# Minibinder design against a putative kinase from Acidobacteriaceae

Target sequence: MTVWVILAGLPGTGKSTLARALANRLGGAILDKDRVRQALFPGPLTDYTREQDDLCMRAIFHAAAYLTRNARAEFVFLDGRTYSRREQIDEAVSAAELAGAAWKILHVVCADSVAEQRLARLDAENPARNRNAALYREIKARFEEILLPHMVVDTTGGVDGFAVDAIVDELSKGR

Starting binder: MELDEIERRGMTAAEALALIIDILSAEGENLTLRPNYYPDPDSNTLVPAVYVESGSGTRYEVRQRPDDDTAIVRVLN

Here is the predicted structure of the unmutated complex.
């Protein structure tokens, strides 16, 4: 049975880095909203609207369901959305359950200053993505408490090898 | 307490942390894992650690011994 790993958290908290570390140990697919957006809406067609976001997420859920129903992956990592609203988490969980998958939620956090420093570096490298400290603060002000069972992973000090190994073990019990 | 079992078995830090997660999750709480480095005065080095928090505070510190990856577990009250 496939496990969908929902990576929730503010921009700059290290969700993608954690997803890669987990997938390196577990295998499976990382379905990255930012990559999907660039594929579906290349170059100047990207506008970062909620409508594009929803289209990307629908495509991701369909692909994850395909992988699940056909037993093509043991793990699917849903990366790139903040899941700042309960509706977003509920949607992902419902999609997983309809596909016959188990699900786990990892809430990735770090110190604000660390996230903002990471975003300042990313913004300097690609300003068109508009991922900066102002966006971080806006989303944080609206971030709703996650009510479903989840694990919080604080990446302020980085994520070391045995912490990742323990998370791998916890995710494997979901199968 | 499961801590005596961890020390008798000579568990790795990853195994000890996984067991702590299981015990606390069975209590129904959402956990925070906070990896960091512990400045070890005996070896004068930074060693990897994970702090495990529950709703009321930090409950455990798990450190990895550099020589053999076995755990040192400290209960935090």
């Amino acid at each position: 049975m496939t496990v969908w790993v929902i990576l929730a958290g503010l921009p700059g908290t290290g969700k993608s880095t954690l997803a890669r570390a987990l997938a390196n140990r577990l295998g499976g697919a990382i379905l990255d909203k930012d990559r999907v957006r660039q594929a579906l809406f290349p170059g100047p067609l990207t506008d970062y609207t909620r409508e594009q976001d929803d289209l990307c997420m629908r495509a991701i859920f369909h692909a994850a369901a395909y992988l699940t129903r056909n037993a093509r992956a043991e793990f699917v990592f849903l990366d790139g959305r903040t899941y700042s609203r309960r509706e977003q988490i509920d949607e992902a969980v419902s999609a997983a359950e309809l596909a016959g998958a188990a699900w786990k939620i990892l809430h990735v956090v770090c110190a604000d200053s660390v996230a903002e420093q990471r975003l300042a570096r990313l913004d300097a490298e690609n300003p068109a993505r508009n991922r900066n400290a102002a966006l971080y603060r806006e989303i944080k002000a609206r971030f709703e408490e996650i009510l479903l069972p989840h694990m919080v992973v604080d990446t302020t000090g980085g994520v070391d090898g045995f912490a990742v190994d323990a998370i791998v073990d916890e995710l494997s019990k979901g199968r | 307490m499961e801590l005596d079992e961890i020390e008798r078995r000579g568990m790795t830090a990853a195994e000890a942390l996984a067991l702590i997660i299981d015990i606390l999750s069975a209590e129904g709480e959402n956990l925070t894992l906070r990896p960091n480095y512990y400045p070890d005065p005996d070896s004068n080095t930074l060693v990897p650690a994970v702090y495990v928090e529950s709703g009321s505070g930090t409950r455990y510190e798990v450190r990895q011994r550099p020589d053999d990856d076995t755990a040192i577990v400290r209960v935090l009250n």

All structures and effects on binding described here come from computation rather than measurement.

## The target strand around M151

Round 1 makes the changes I21L/N30F in the starting binder, where helix residue I21 rests on target M151 and loop residue N30 lies against target H150, hydrogen bonding to its backbone. Predicted binding is greatly reduced, and no reliable complex emerges. Phenylalanine cannot replace asparagine's side-chain hydrogen bonding, which may matter, but either change could be responsible.

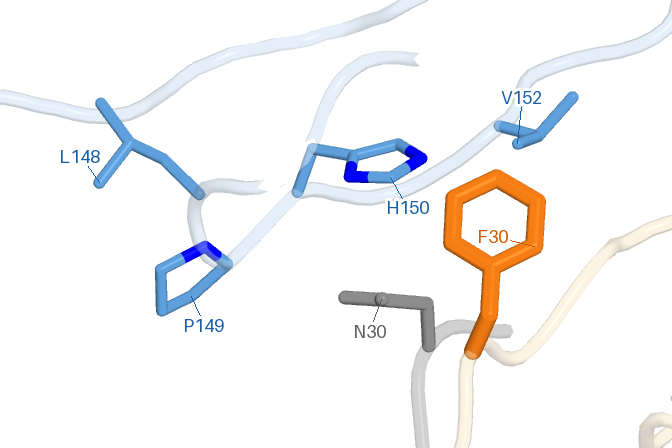
N30F overlaid on the earlier pose near target L148, P149, H150 and V152, with the old side chain gray, the new one orange and target residues blue. Only one of the repeated predictions is pictured each time, with dashes for its possible hydrogen bonds; some don't hold up in repeat predictions, and the text doesn't count them.

Round 2 tries L31R in the starting binder's first strand, where L31 shares a backbone hydrogen bond with target V152. The modelled interaction gets much weaker, leaving the binder's placement uncertain. Arginine retains the same backbone groups, so the cost probably comes from putting a charge where leucine supports nonpolar packing.

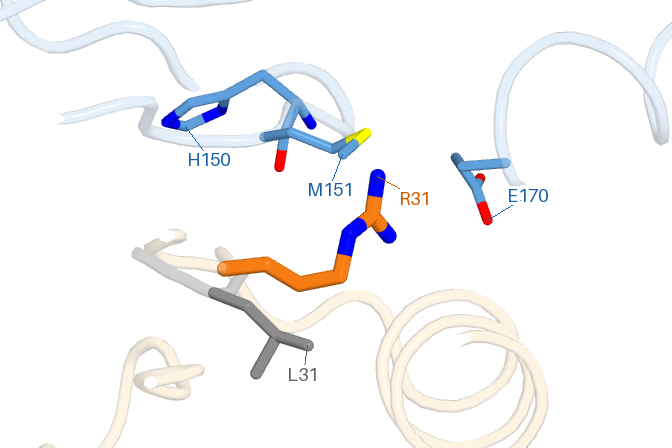
L31R beside target H150, M151 and E170.

## The binder's second helix and neighboring sheet

Round 3 introduces L24Y/V75I in the binder's second helix and fourth strand, at positions with no consistent target contact. Predicted affinity rises, making this the best design so far. Neither new residue settles against the target, but binder I21 gains contact with target A166, while binder Q64 leaves target F162. One or both changes may act indirectly through the binder's own packing.

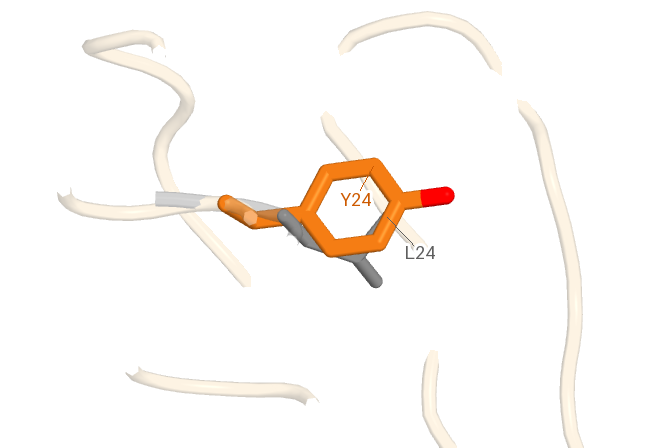
L24Y, with no target residue near enough to draw.

Round 4 tests I21R/P48V. Binder I21 now touches target M151, A166 and E170, and P48 in the binder's second strand meets target F162. The result is a large predicted loss, with no dependable bound arrangement. Partly burying arginine between M151 and A166 may be costly despite the nearby acid, though its effect cannot be separated from that of P48V.

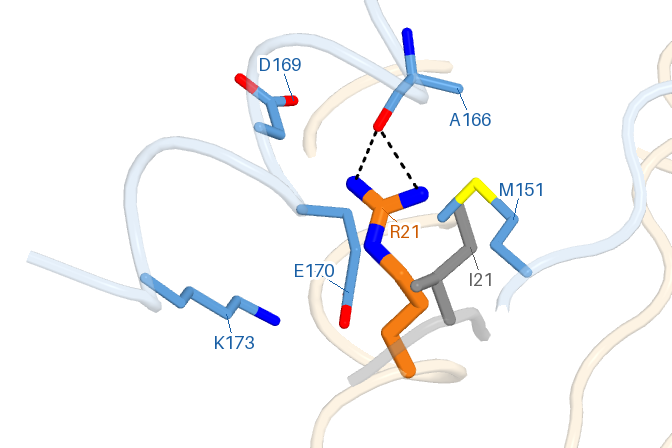
I21R among target M151, A166, D169, E170 and K173.

In round 5, A49V alters a second-strand residue that only grazes target F162. Predicted binding is improved, and A49V joins L24Y/V75I in the best design so far. Valine still makes little contact with F162, but binder Y37 gains a hydrogen bond to target D160 and binder Q64 returns to F162. Valine suits beta strands, so it plausibly steadies the sheet that presents these residues.

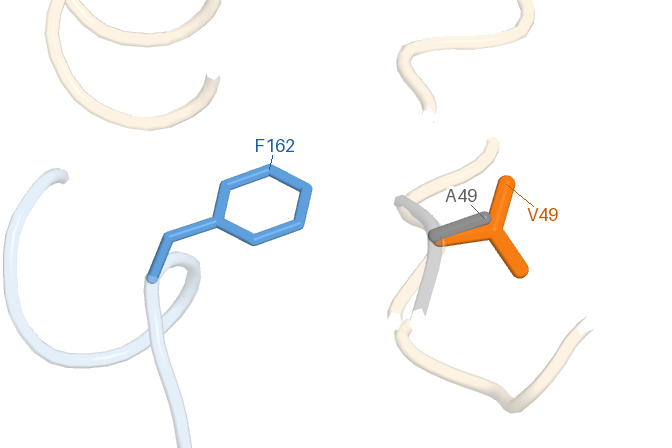
A49V near target F162.

## The pocket around target F162

Round 6 applies T32M/V50F to the binder's sheet, where T32 lies against target V152 and V50 against target F162 and A163. The pair is computed to be strongly unfavorable and yields no trustworthy pose. A ring at position 50 could take up the space that F162 needs, although T32M may also contribute.

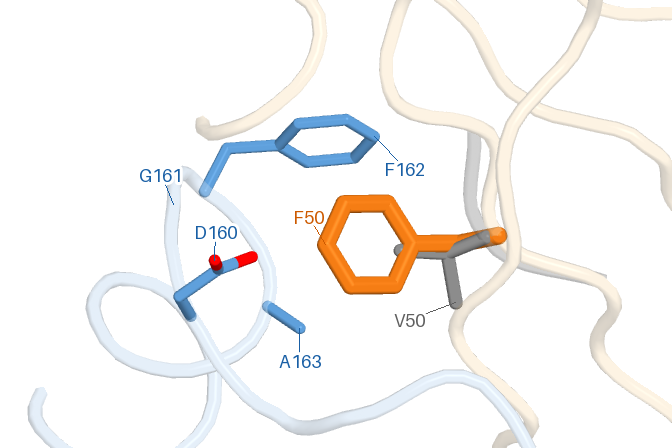
V50F overlaid on the earlier pose, with target D160, G161, F162 and A163.

Round 7 makes Q64Y in the binder's third strand, replacing a glutamine that leans on target F162. Predicted affinity falls sharply, and the binder has no well-defined position on the target. A rigid aromatic ring may fit this side of the pocket less readily than a slender, flexible glutamine.

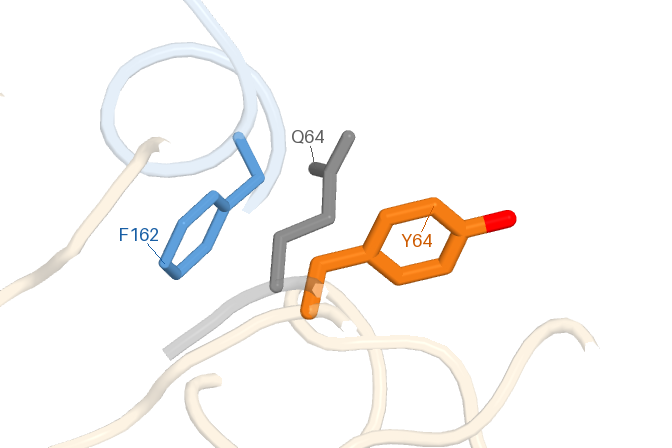
Q64Y overlaid on the earlier pose beside target F162.

Round 8 tries P48S at another binder position touching target F162. Predicted binding is essentially unchanged, so the best design so far keeps proline. Serine also contacts F162, suggesting that a small side chain suffices and the proline ring is dispensable.

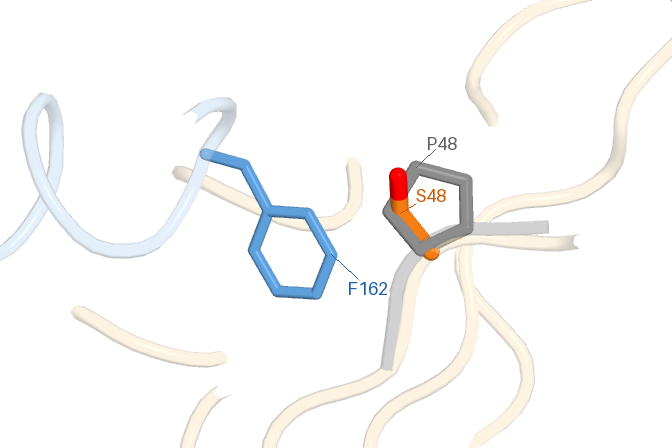
P48S next to target F162.

## The paired strands and the facing helices

Round 9 combines A13I/L31F. A13 in the binder's second helix sits against target F162, while binder L31 pairs with the backbone of target V152. A large predicted loss follows, without a credible docked structure. Both replacements are nonpolar but bigger, so crowding at either site is a possible cause.

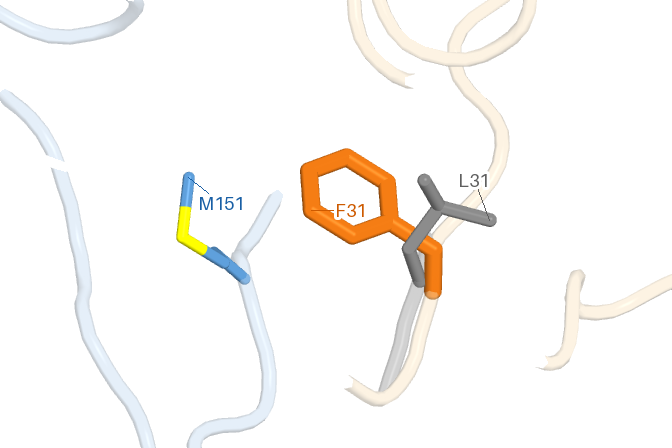
L31F beside target M151.

Round 10 tests L33T. Binder L33 forms backbone hydrogen bonds with target V152 and D154 and nestles its side chain against target M151 and I167. The modelled interaction gets far weaker, and the complex is no longer reliably predicted. Threonine is shorter and more polar, so it probably cannot cover this hydrophobic patch between the target's strand and helix.

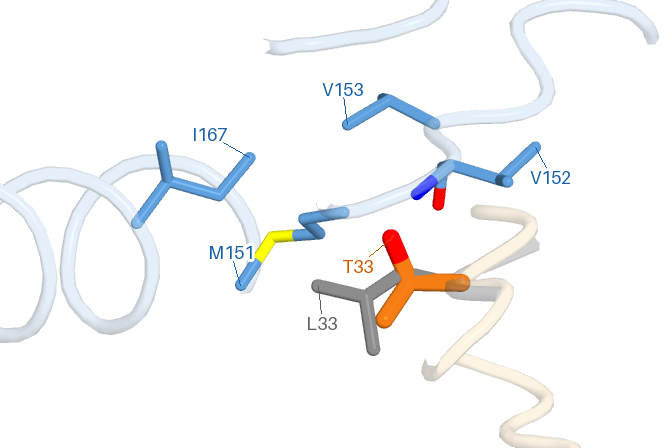
L33T overlaid on the earlier pose, with target M151, V152, V153 and I167.

Round 11 brings in A13Y/T32F, at binder positions touching target F162 and V152, respectively. Predicted binding is severely reduced, with no clear binding mode. Tyrosine may be too large for alanine's place beside F162. Neither position is changed alone, however, so the loss cannot be assigned to one of them.

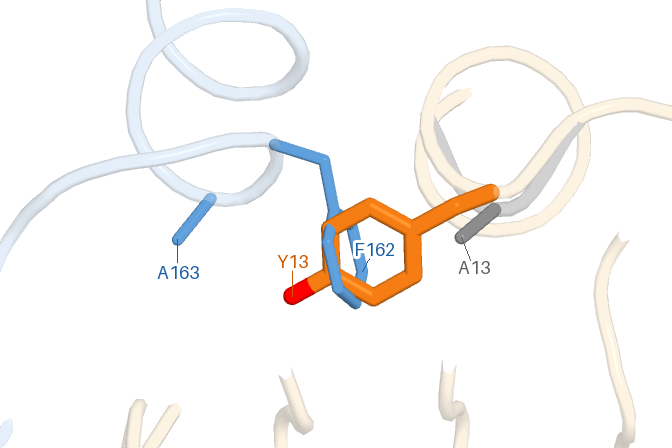
A13Y overlaid on the earlier pose near target F162 and A163.

Round 12 makes N30G/L33D. Binder N30 hydrogen bonds to target H150, and binder L33 spans target M151 and I167 while pairing with the target strand. Predicted affinity falls steeply, and no convincing complex forms. Burying aspartate against a nonpolar patch is likely costly, in keeping with L33T. Glycine may add to the loss by giving up the asparagine's contacts.

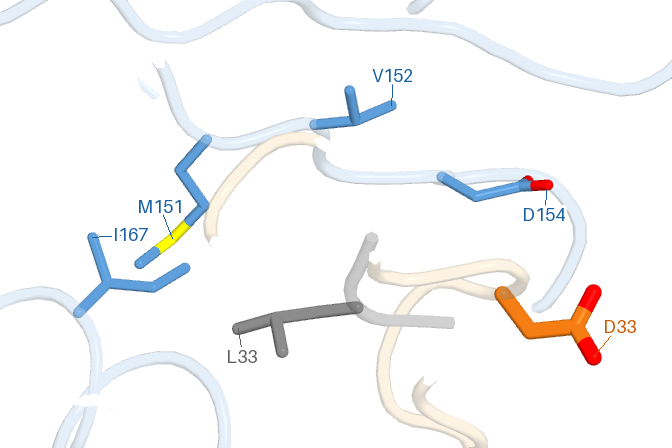
L33D overlaid on the earlier pose, with target M151, V152, D154 and I167.

Round 13 places A14K on the binder's second helix, where alanine touches target F162. The change is computed to be roughly neutral and is not carried forward. Lysine lies along target D165 and forms a salt bridge with target D169, and binder D22 no longer sits near that like charge. These benefits may be offset by lost packing, since binder positions 14 and 64 leave F162 and binder I21 leaves target A166.

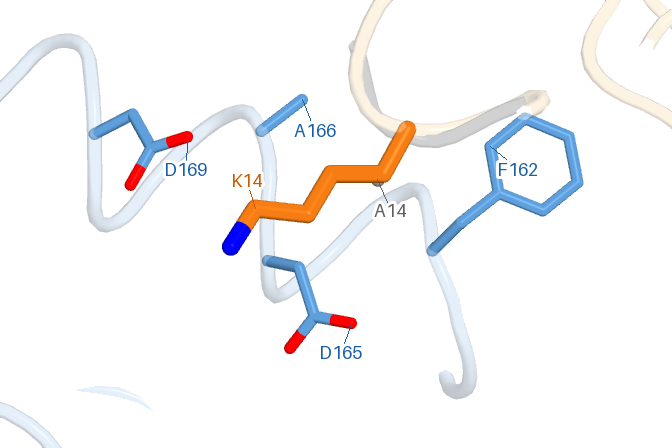
A14K with target F162, D165, A166 and D169.

Round 14 tries L33H, replacing the binder leucine that covers target M151 and I167. The predicted loss is large, and the binder cannot be placed with confidence. Histidine has bulk but is flat and polar. Together with threonine and aspartate, it suggests that this site needs leucine's hydrophobic character and shape.

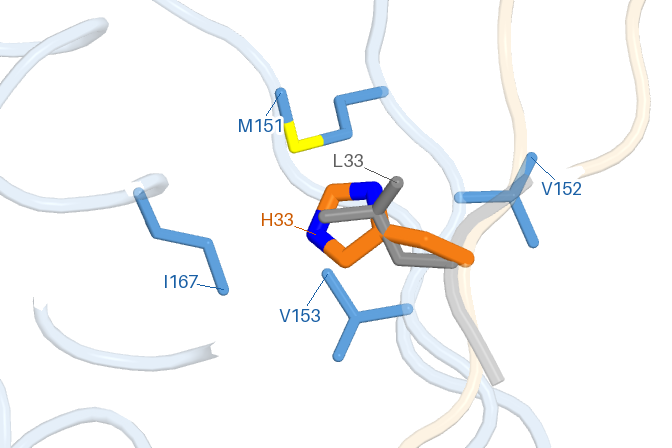
L33H overlaid on the earlier pose among target M151, V152, V153 and I167.

## The target helix from F162 to D169

Round 15 pairs P48V/V50M in the binder's second strand. Both original residues touch target F162, and V50 also meets target A163. The modelled interaction gets much weaker, with no settled pose. Methionine, like phenylalanine before it, may overfill position 50. The tolerance for P48S does not clear P48V, however, because branched valine could fit differently.

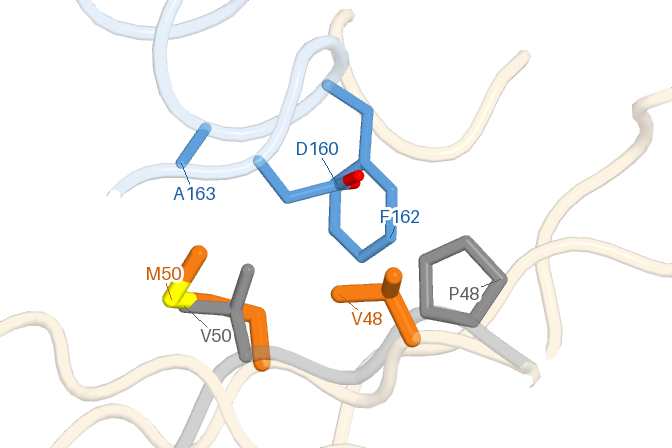
V50M and P48V near target D160, F162 and A163.

Round 16 tests Q64W at the binder glutamine bordering target F162. It is computed to be highly unfavorable. Tryptophan does lie against F162, so the contacts alone do not explain the loss. As with tyrosine, a bulky ring may disturb the surrounding fit.

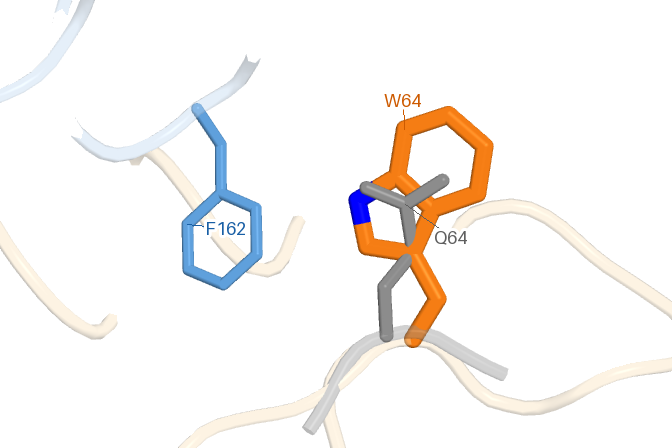
Q64W beside target F162.

Round 17 introduces A18R in the binder's second helix, where alanine just brushes target A166 and D169. Predicted affinity stays about level, and alanine is retained. Arginine rests against D169 and forms a salt bridge with it, while binder D22 is no longer close to that acid. Binder A14 loses contact with target F162 and binder I21 with A166, which may cancel the benefit.

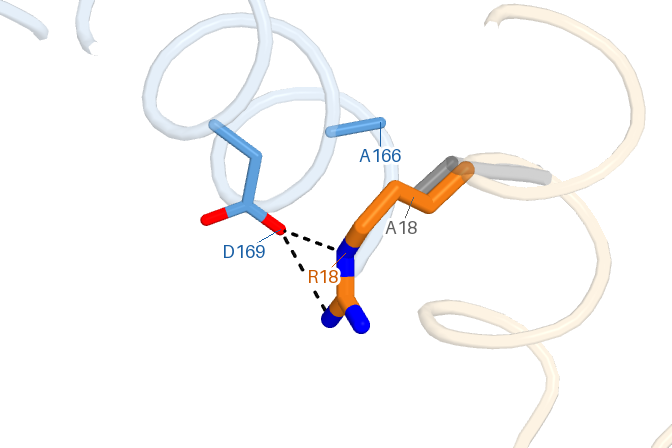
A18R with target A166 and D169.

## The whole interface

The best design overall carries L24Y/A49V/V75I, and its predicted binding is greatly improved over the start, with a confidently modelled interface.

Final binder: MELDEIERRGMTAAEALALIIDIYSAEGENLTLRPNYYPDPDSNTLVPVVYVESGSGTRYEVRQRPDDDTAIVRILN

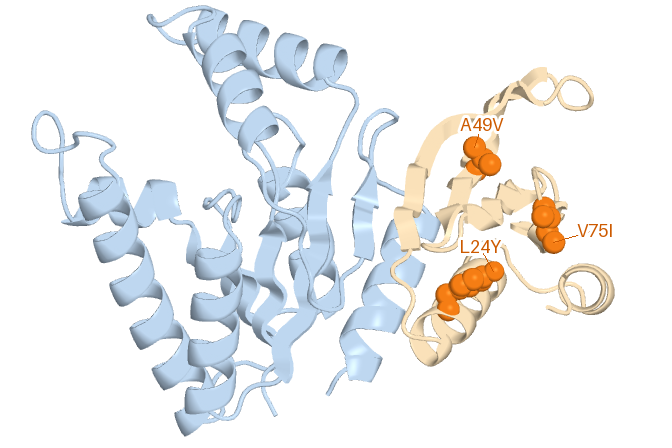
The final complex, with the target pale blue, the binder pale orange and side chains that differ from the start as orange spheres.

The predictions favor a binder that pairs with the target's strand and cups the neighboring helix. Binder L31 and L33 supply backbone hydrogen bonds to target V152 and D154. Leucine is preferred at both, with L33 covering target M151 and I167. Polar binder residues flank this pairing: N30 hydrogen bonds to target H150, R34 forms a salt bridge with target D154, and Y37 hydrogen bonds to target D160.

Target F162 sits among binder A13, A14, L17, P48, V50, V62 and Q64. The models favor keeping this pocket mostly nonpolar, with proline or serine at 48 and glutamine at 64. Compact side chains also appear preferable at 13 and 50, though that evidence comes only from paired changes.

The predictions argue against polar or charged residues at binder position 33, arginine at 31 and large aromatics at 64. Added salt bridges to target D169 bring no net predicted gain. What they favor is preserving the direct contacts while adjusting the supporting positions behind them, with valine at 49 and the Y24/I75 pair.